The target is a bacterial CBS domain-containing protein. Its binding site is a hydrophobic patch on a helical surface, bordered by basic side chains and an acidic loop.

Target sequence: MLVENVMTPKEKLIVISPMSTVREALKLMKEHKVRSVIVDKNTEDGAYGLLTFKNILQSIVAEDGDIDLLNVYDIATTPAFSVSAKLDVKYAAKMMVQNSIKRLLVIDNNELYGILTMTDIIGILMDSVE

Starting 70-residue minibinder: EEEEEKEEEKKELKEQVKELVKNGKKMSKKEFIKKLKELLKKAERLNGDDDDDEIEDELIEAVKEYFDYQ

Structures and binding outcomes here are all predictions, unsupported by any affinity measurement. Initially, binder helices 2 and 3 cover target L26, F53, L57, I60 and V61, while binder D53, E56 and D57 form salt bridges with target R35. Each candidate carries binder substitutions and is compared with the parent, the best design so far.

The first candidate carries K64G, removing a helix 3 lysine that grazes target K30. It is predicted to bind better and becomes the parent. Glycine makes no stable contact, so the benefit may come from relieving crowding or repulsion between the lysines.

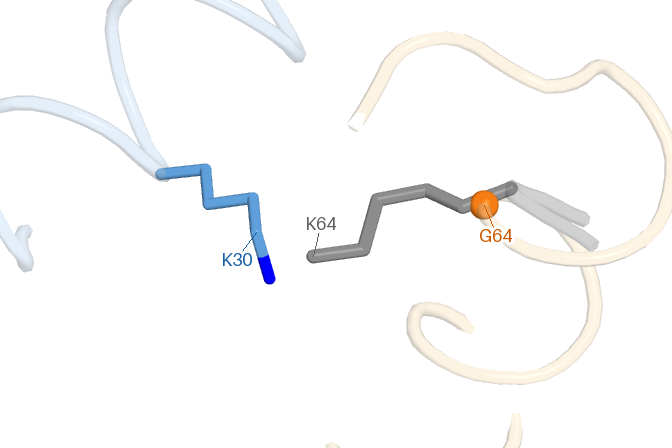
K64G near target K30, with the old side chain gray, the new residue orange and the target blue. Throughout, dashed lines are the polar contacts of just the one model drawn; the description keeps to bonds found in a majority of the models.

Next come E1S, K29R and F67Y. Binder E1 has no stable partner, K29 meets target G65 and D66, and F67 contacts target R23 and I67. Predicted binding improves, and all three are kept. R29 lacks the D66 salt bridge, while Y67 hydrogen-bonds to the target G65 backbone. Its hydroxyl plausibly anchors the ring to this loop, although that contribution is not isolated.

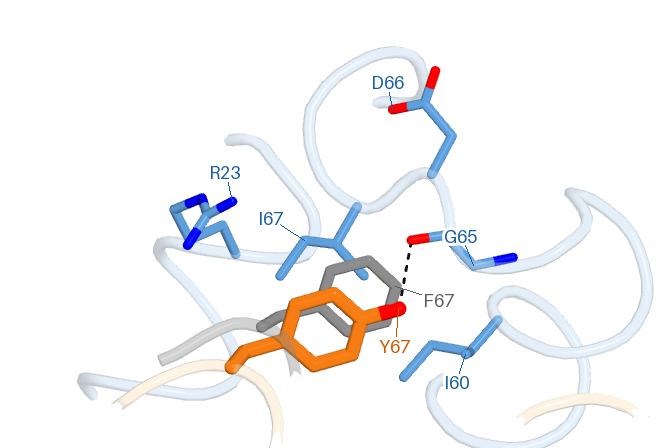
F67Y with target R23, G65 and I67.

I33F, E44Q and D57S alter residues that respectively pack against target D64 and G65, hydrogen-bond to Q58 and pair with R35. This candidate is predicted to bind worse and is dropped. F33 reaches target I60, but Q44 only brushes Q58, and S57 trades the salt bridge for contact with target F53. The lost polar interactions may outweigh the new packing.

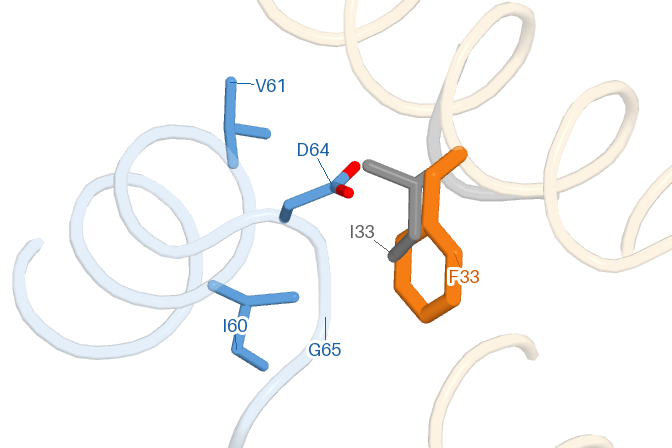
I33F with target I60, D64 and G65.

R29T and Y67M replace two partners of target G65, while D68E changes a residue without lasting contact. Predicted binding is far worse, and the parent stands. No reliable bound arrangement emerges, possibly because methionine offers the loop neither ring nor hydroxyl.

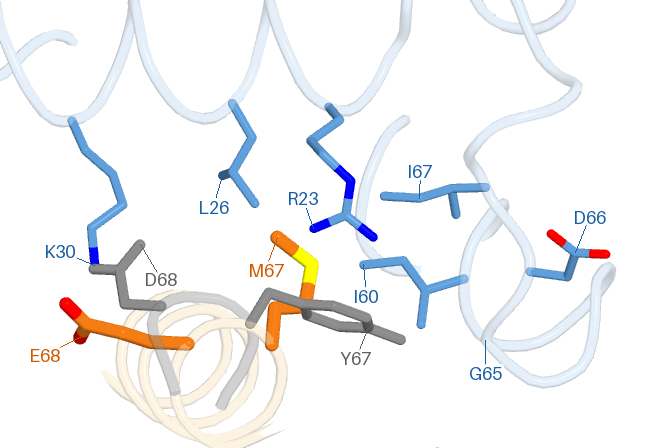
Y67M and D68E with target R23, K30 and G65.

G24A and L39I, both outside the interface, accompany L40V, whose helix 2 leucine rests on target L57 and Q58. Predicted binding is essentially unchanged, so the parent stays. V40 retains L57, and binder L36 shifts onto target L57 and I60, perhaps compensating for the shorter side chain. Binder E44 loses its hydrogen bond without evident cost.

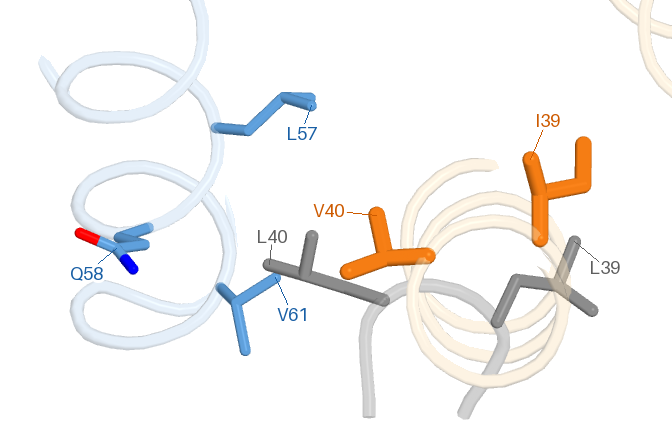
L40V and L39I with target L57, Q58 and V61.

L40V then appears with D53F and E56R in helix 3. Binder D53 pairs with target R35 and K102, and E56 skims target F53, K54 and L57. The combination is predicted to bind far worse and is discarded. The new phenylalanine hardly reaches R35, and R56 lies against target F53. Since L40V was tolerated earlier, the likelier cause is removing two acids and adding positive charge beside a basic patch.

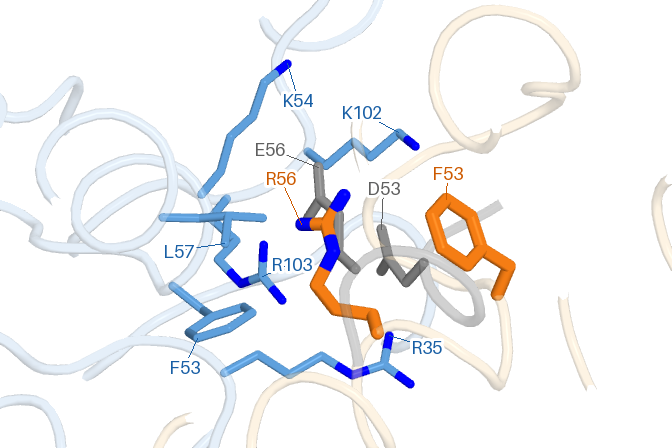
E56R and D53F with target R35, F53 and K102.

Another candidate combines E44R, G64V and Y67F. In the parent, E44 and Y67 hydrogen-bond to target Q58 and G65, and G64 scarcely meets target K30. Predicted binding falls sharply, and none is retained. Both hydrogen bonds disappear, and V64 presses against target L26 and K30. Crowding and the missing hydroxyl could both contribute.

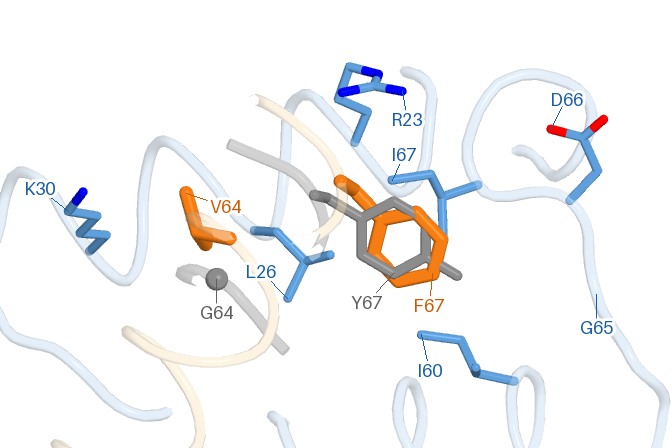
Y67F and G64V with target L26, K30 and G65.

E65W alone replaces a helix 3 glutamate with no persistent target contact. It is predicted to bind far worse and is set aside. W65 packs against target K30, while contacts with target V61, Q58 and K102 are lost elsewhere. The bulky ring may shift the binder, and losing an acid near K30 may add to the cost.

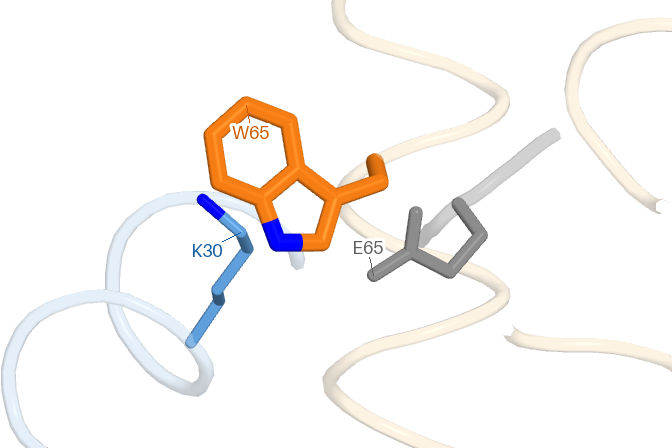
E65W with target K30.

Within helix 2, L36V shortens a residue touching target V61, K41R changes one without a partner, and E44A removes the group bonded to target Q58. Far worse predicted binding leaves the parent in place. V36 only grazes target L57 and V61, and neither R41 nor A44 engages. Thinner hydrophobic packing is a plausible cause, since losing the Q58 bond was tolerated before.

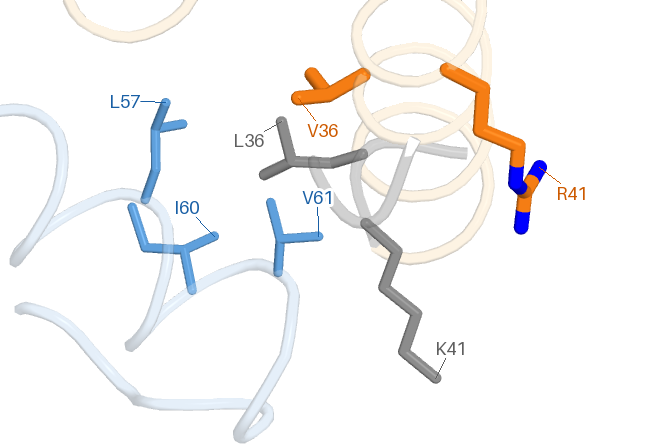
L36V and K41R with target L57, I60 and V61.

I33W, L36I and D57W replace the respective partners of the target's D64–G65 loop, V61 and R35. The candidate is predicted to bind far worse and is not kept. Its placement on the target is uncertain, so new contacts cannot be assigned. Two tryptophans may be too bulky, and one also displaces an acid.

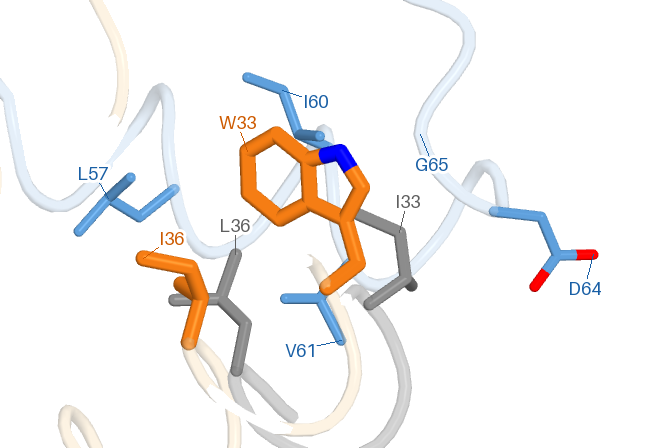
I33W and L36I with target V61, D64 and G65.

D49G changes a loop residue lacking a stable partner, alongside G64I near target K30 and Y67F at the hydrogen bond to target G65. Predicted binding is much worse, and the parent remains. G49 brushes target K54, I64 contacts K30, and F67 packs on the loop without bonding to G65. This echoes the candidate with G64V and Y67F, though neither separates the two positions.

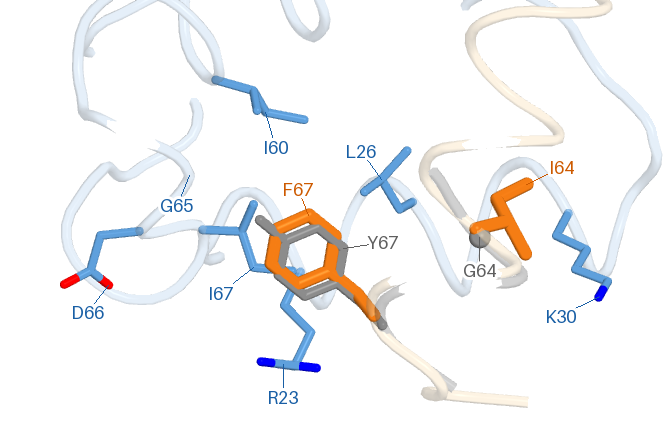
Y67F and G64I with target K30, G65 and I67.

E56Q neutralizes the glutamate lying loosely against target F53, K54 and L57. The candidate is predicted to bind about as well as the parent and is not adopted. Q56 settles onto K54 and L57, while binder D53 loses its salt bridges to target R35 and K102. These effects may cancel.

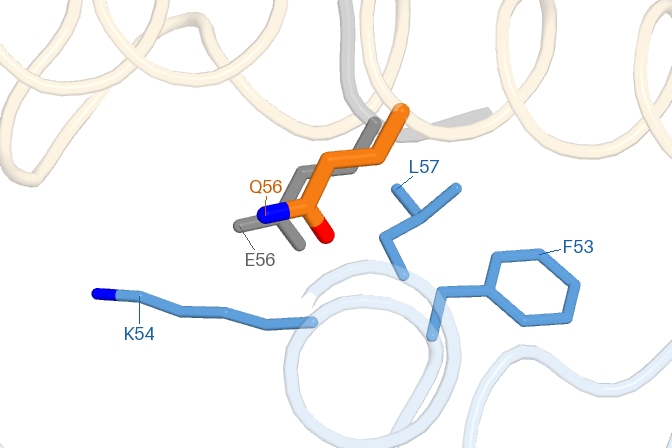
E56Q with target F53, K54 and L57.

In the candidate with D51F, L59H and D68E, the original D51 grazes target K102, L59 rests on target L57, and D68 has no stable partner. Binding is predicted to be worse, so the parent is retained. F51 makes no lasting contact, H59 meets target F53 and L57, and E68 pairs with target K30. Placing polar histidine on the hydrophobic patch may cost more than that salt bridge returns.

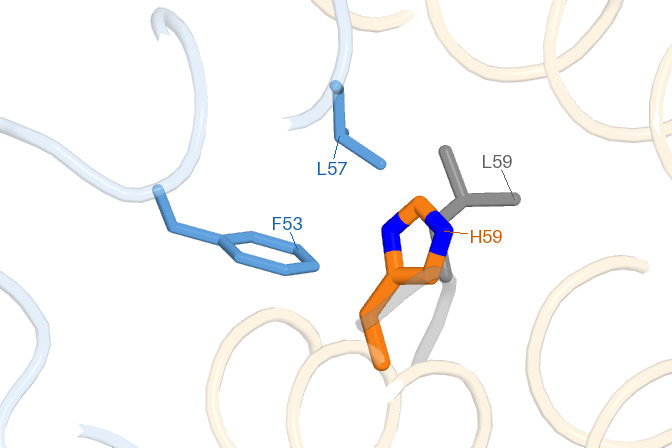
L59H with target F53 and L57.

I60Y enlarges a central helix 3 residue surrounded by target L26, K30, F53, I56 and L57. This single substitution is predicted to bind far worse and is dropped. Y60 hydrogen-bonds to the backbone of target M29, K30 and V34 but gives up L26, I56 and L57. The pocket apparently suits a compact aliphatic group, whose fit the new hydrogen bonds do not replace.

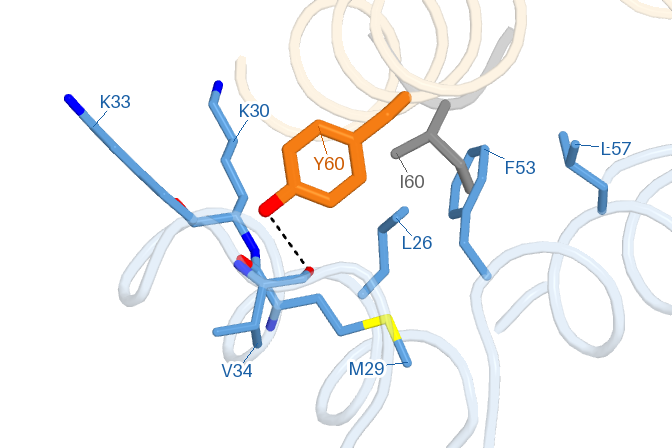
I60Y with target M29, K30, V34 and F53.

K14V and V21K in helix 1 join A43G in helix 2, all at positions without stable target contact. The candidate is predicted to bind better and becomes the parent. The new residues also stay off the target, but binder E56 now pairs with target R35 and packs against F53, while helix 2 sheds some contacts. An indirect repositioning is possible, though the contacts do not explain the gain.

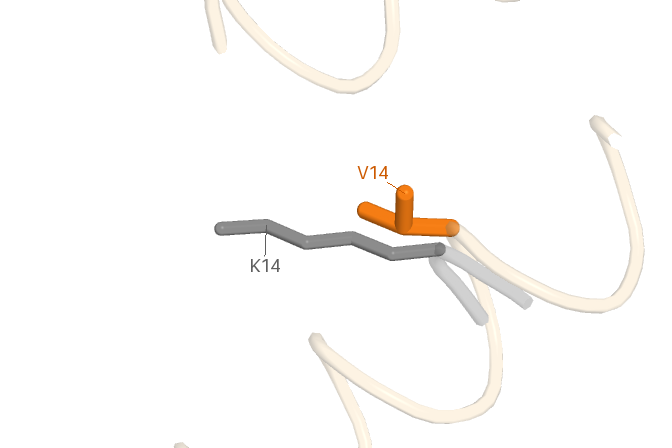
K14V, with the old binder laid onto the new pose and no target residue close enough to draw.

D51L, E56H and L59H change residues that now pair with target K102, pair with target R35 and cover target F53, respectively. Predicted binding worsens greatly, and the substitutions are discarded. L51 only brushes target L57, and although both histidines preserve packing, the salt bridges from binder positions 51 and 56 vanish. Reduced charge complementarity and a polar residue at 59 probably share responsibility.

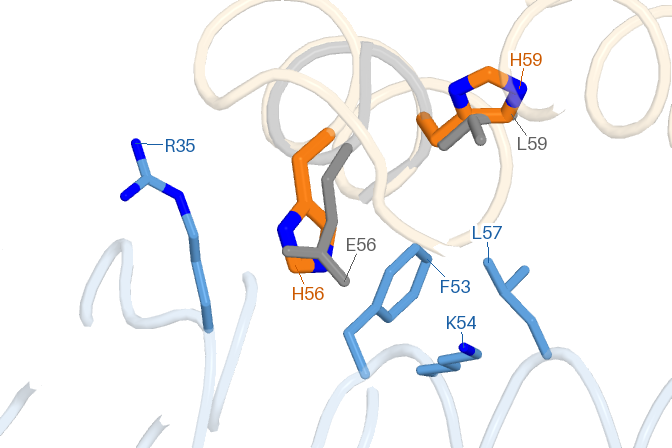
E56H and L59H with target R35, F53 and L57.

L36D, E61A and Y67W replace a leucine on target L57, a glutamate paired with target K33 and the tyrosine bonded to target G65. This candidate is predicted to bind far worse, leaving the parent unchanged. No dependable pose is obtained. Burying a charge, removing a salt bridge and enlarging the ring could each be disruptive.

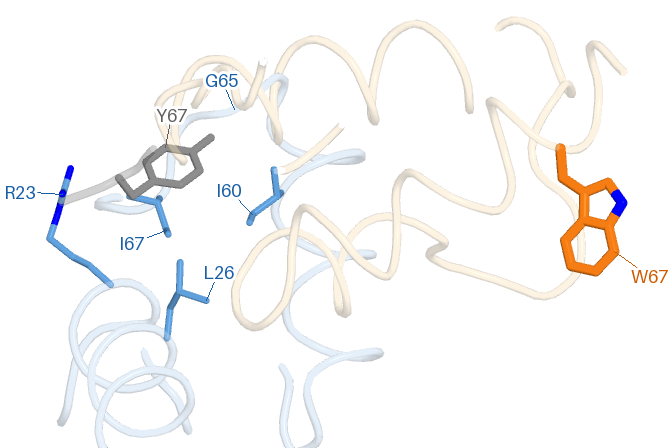
Y67W laid onto the earlier design's pose, with target R23, L26, G65 and I67.

The best design carries E1S, K14V, V21K, K29R, A43G, K64G and F67Y. It is predicted to bind far better than the starting design, with a confidently modelled interface.

Final sequence: SEEEEKEEEKKELVEQVKELKKNGKKMSRKEFIKKLKELLKKGERLNGDDDDDEIEDELIEAVGEYYDYQ

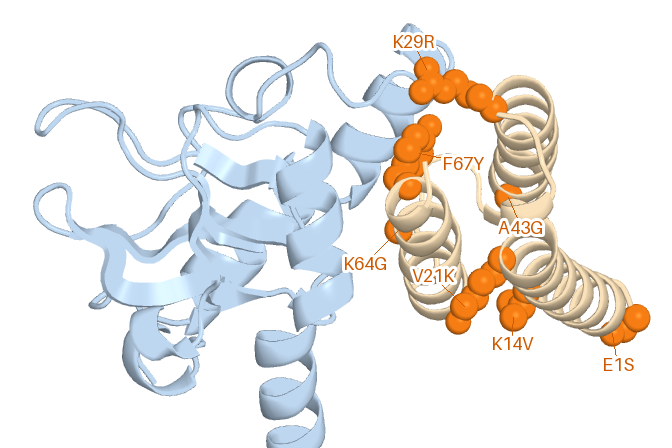
The final complex, with the target pale blue, the binder pale orange and side chains that differ from the start as orange spheres.

The predictions favor a binder with an aliphatic center: I60, L59 and V63 around target F53, and L36 against target L57. At one edge, they favor tyrosine at binder position 67, which combines ring packing with a hydrogen bond to target G65, while binder R29 and I33 rest on the same loop. Acidic binder residues suit the basic rim, with D53, E56 and D57 facing target R35, and D51, E61 and D68 facing target K102, K33 and K30. Not every salt bridge appears essential, since glutamine is tolerated at binder position 56. Glycine is favored at binder position 64. The clearest substitutions to avoid are I60Y and E65W, each tested alone. Combined substitutions also argue, less directly, against aromatic bulk at binder position 33, shortened or charged residues at 36, histidine at 59, branched residues at 64 and removing several rim acids together.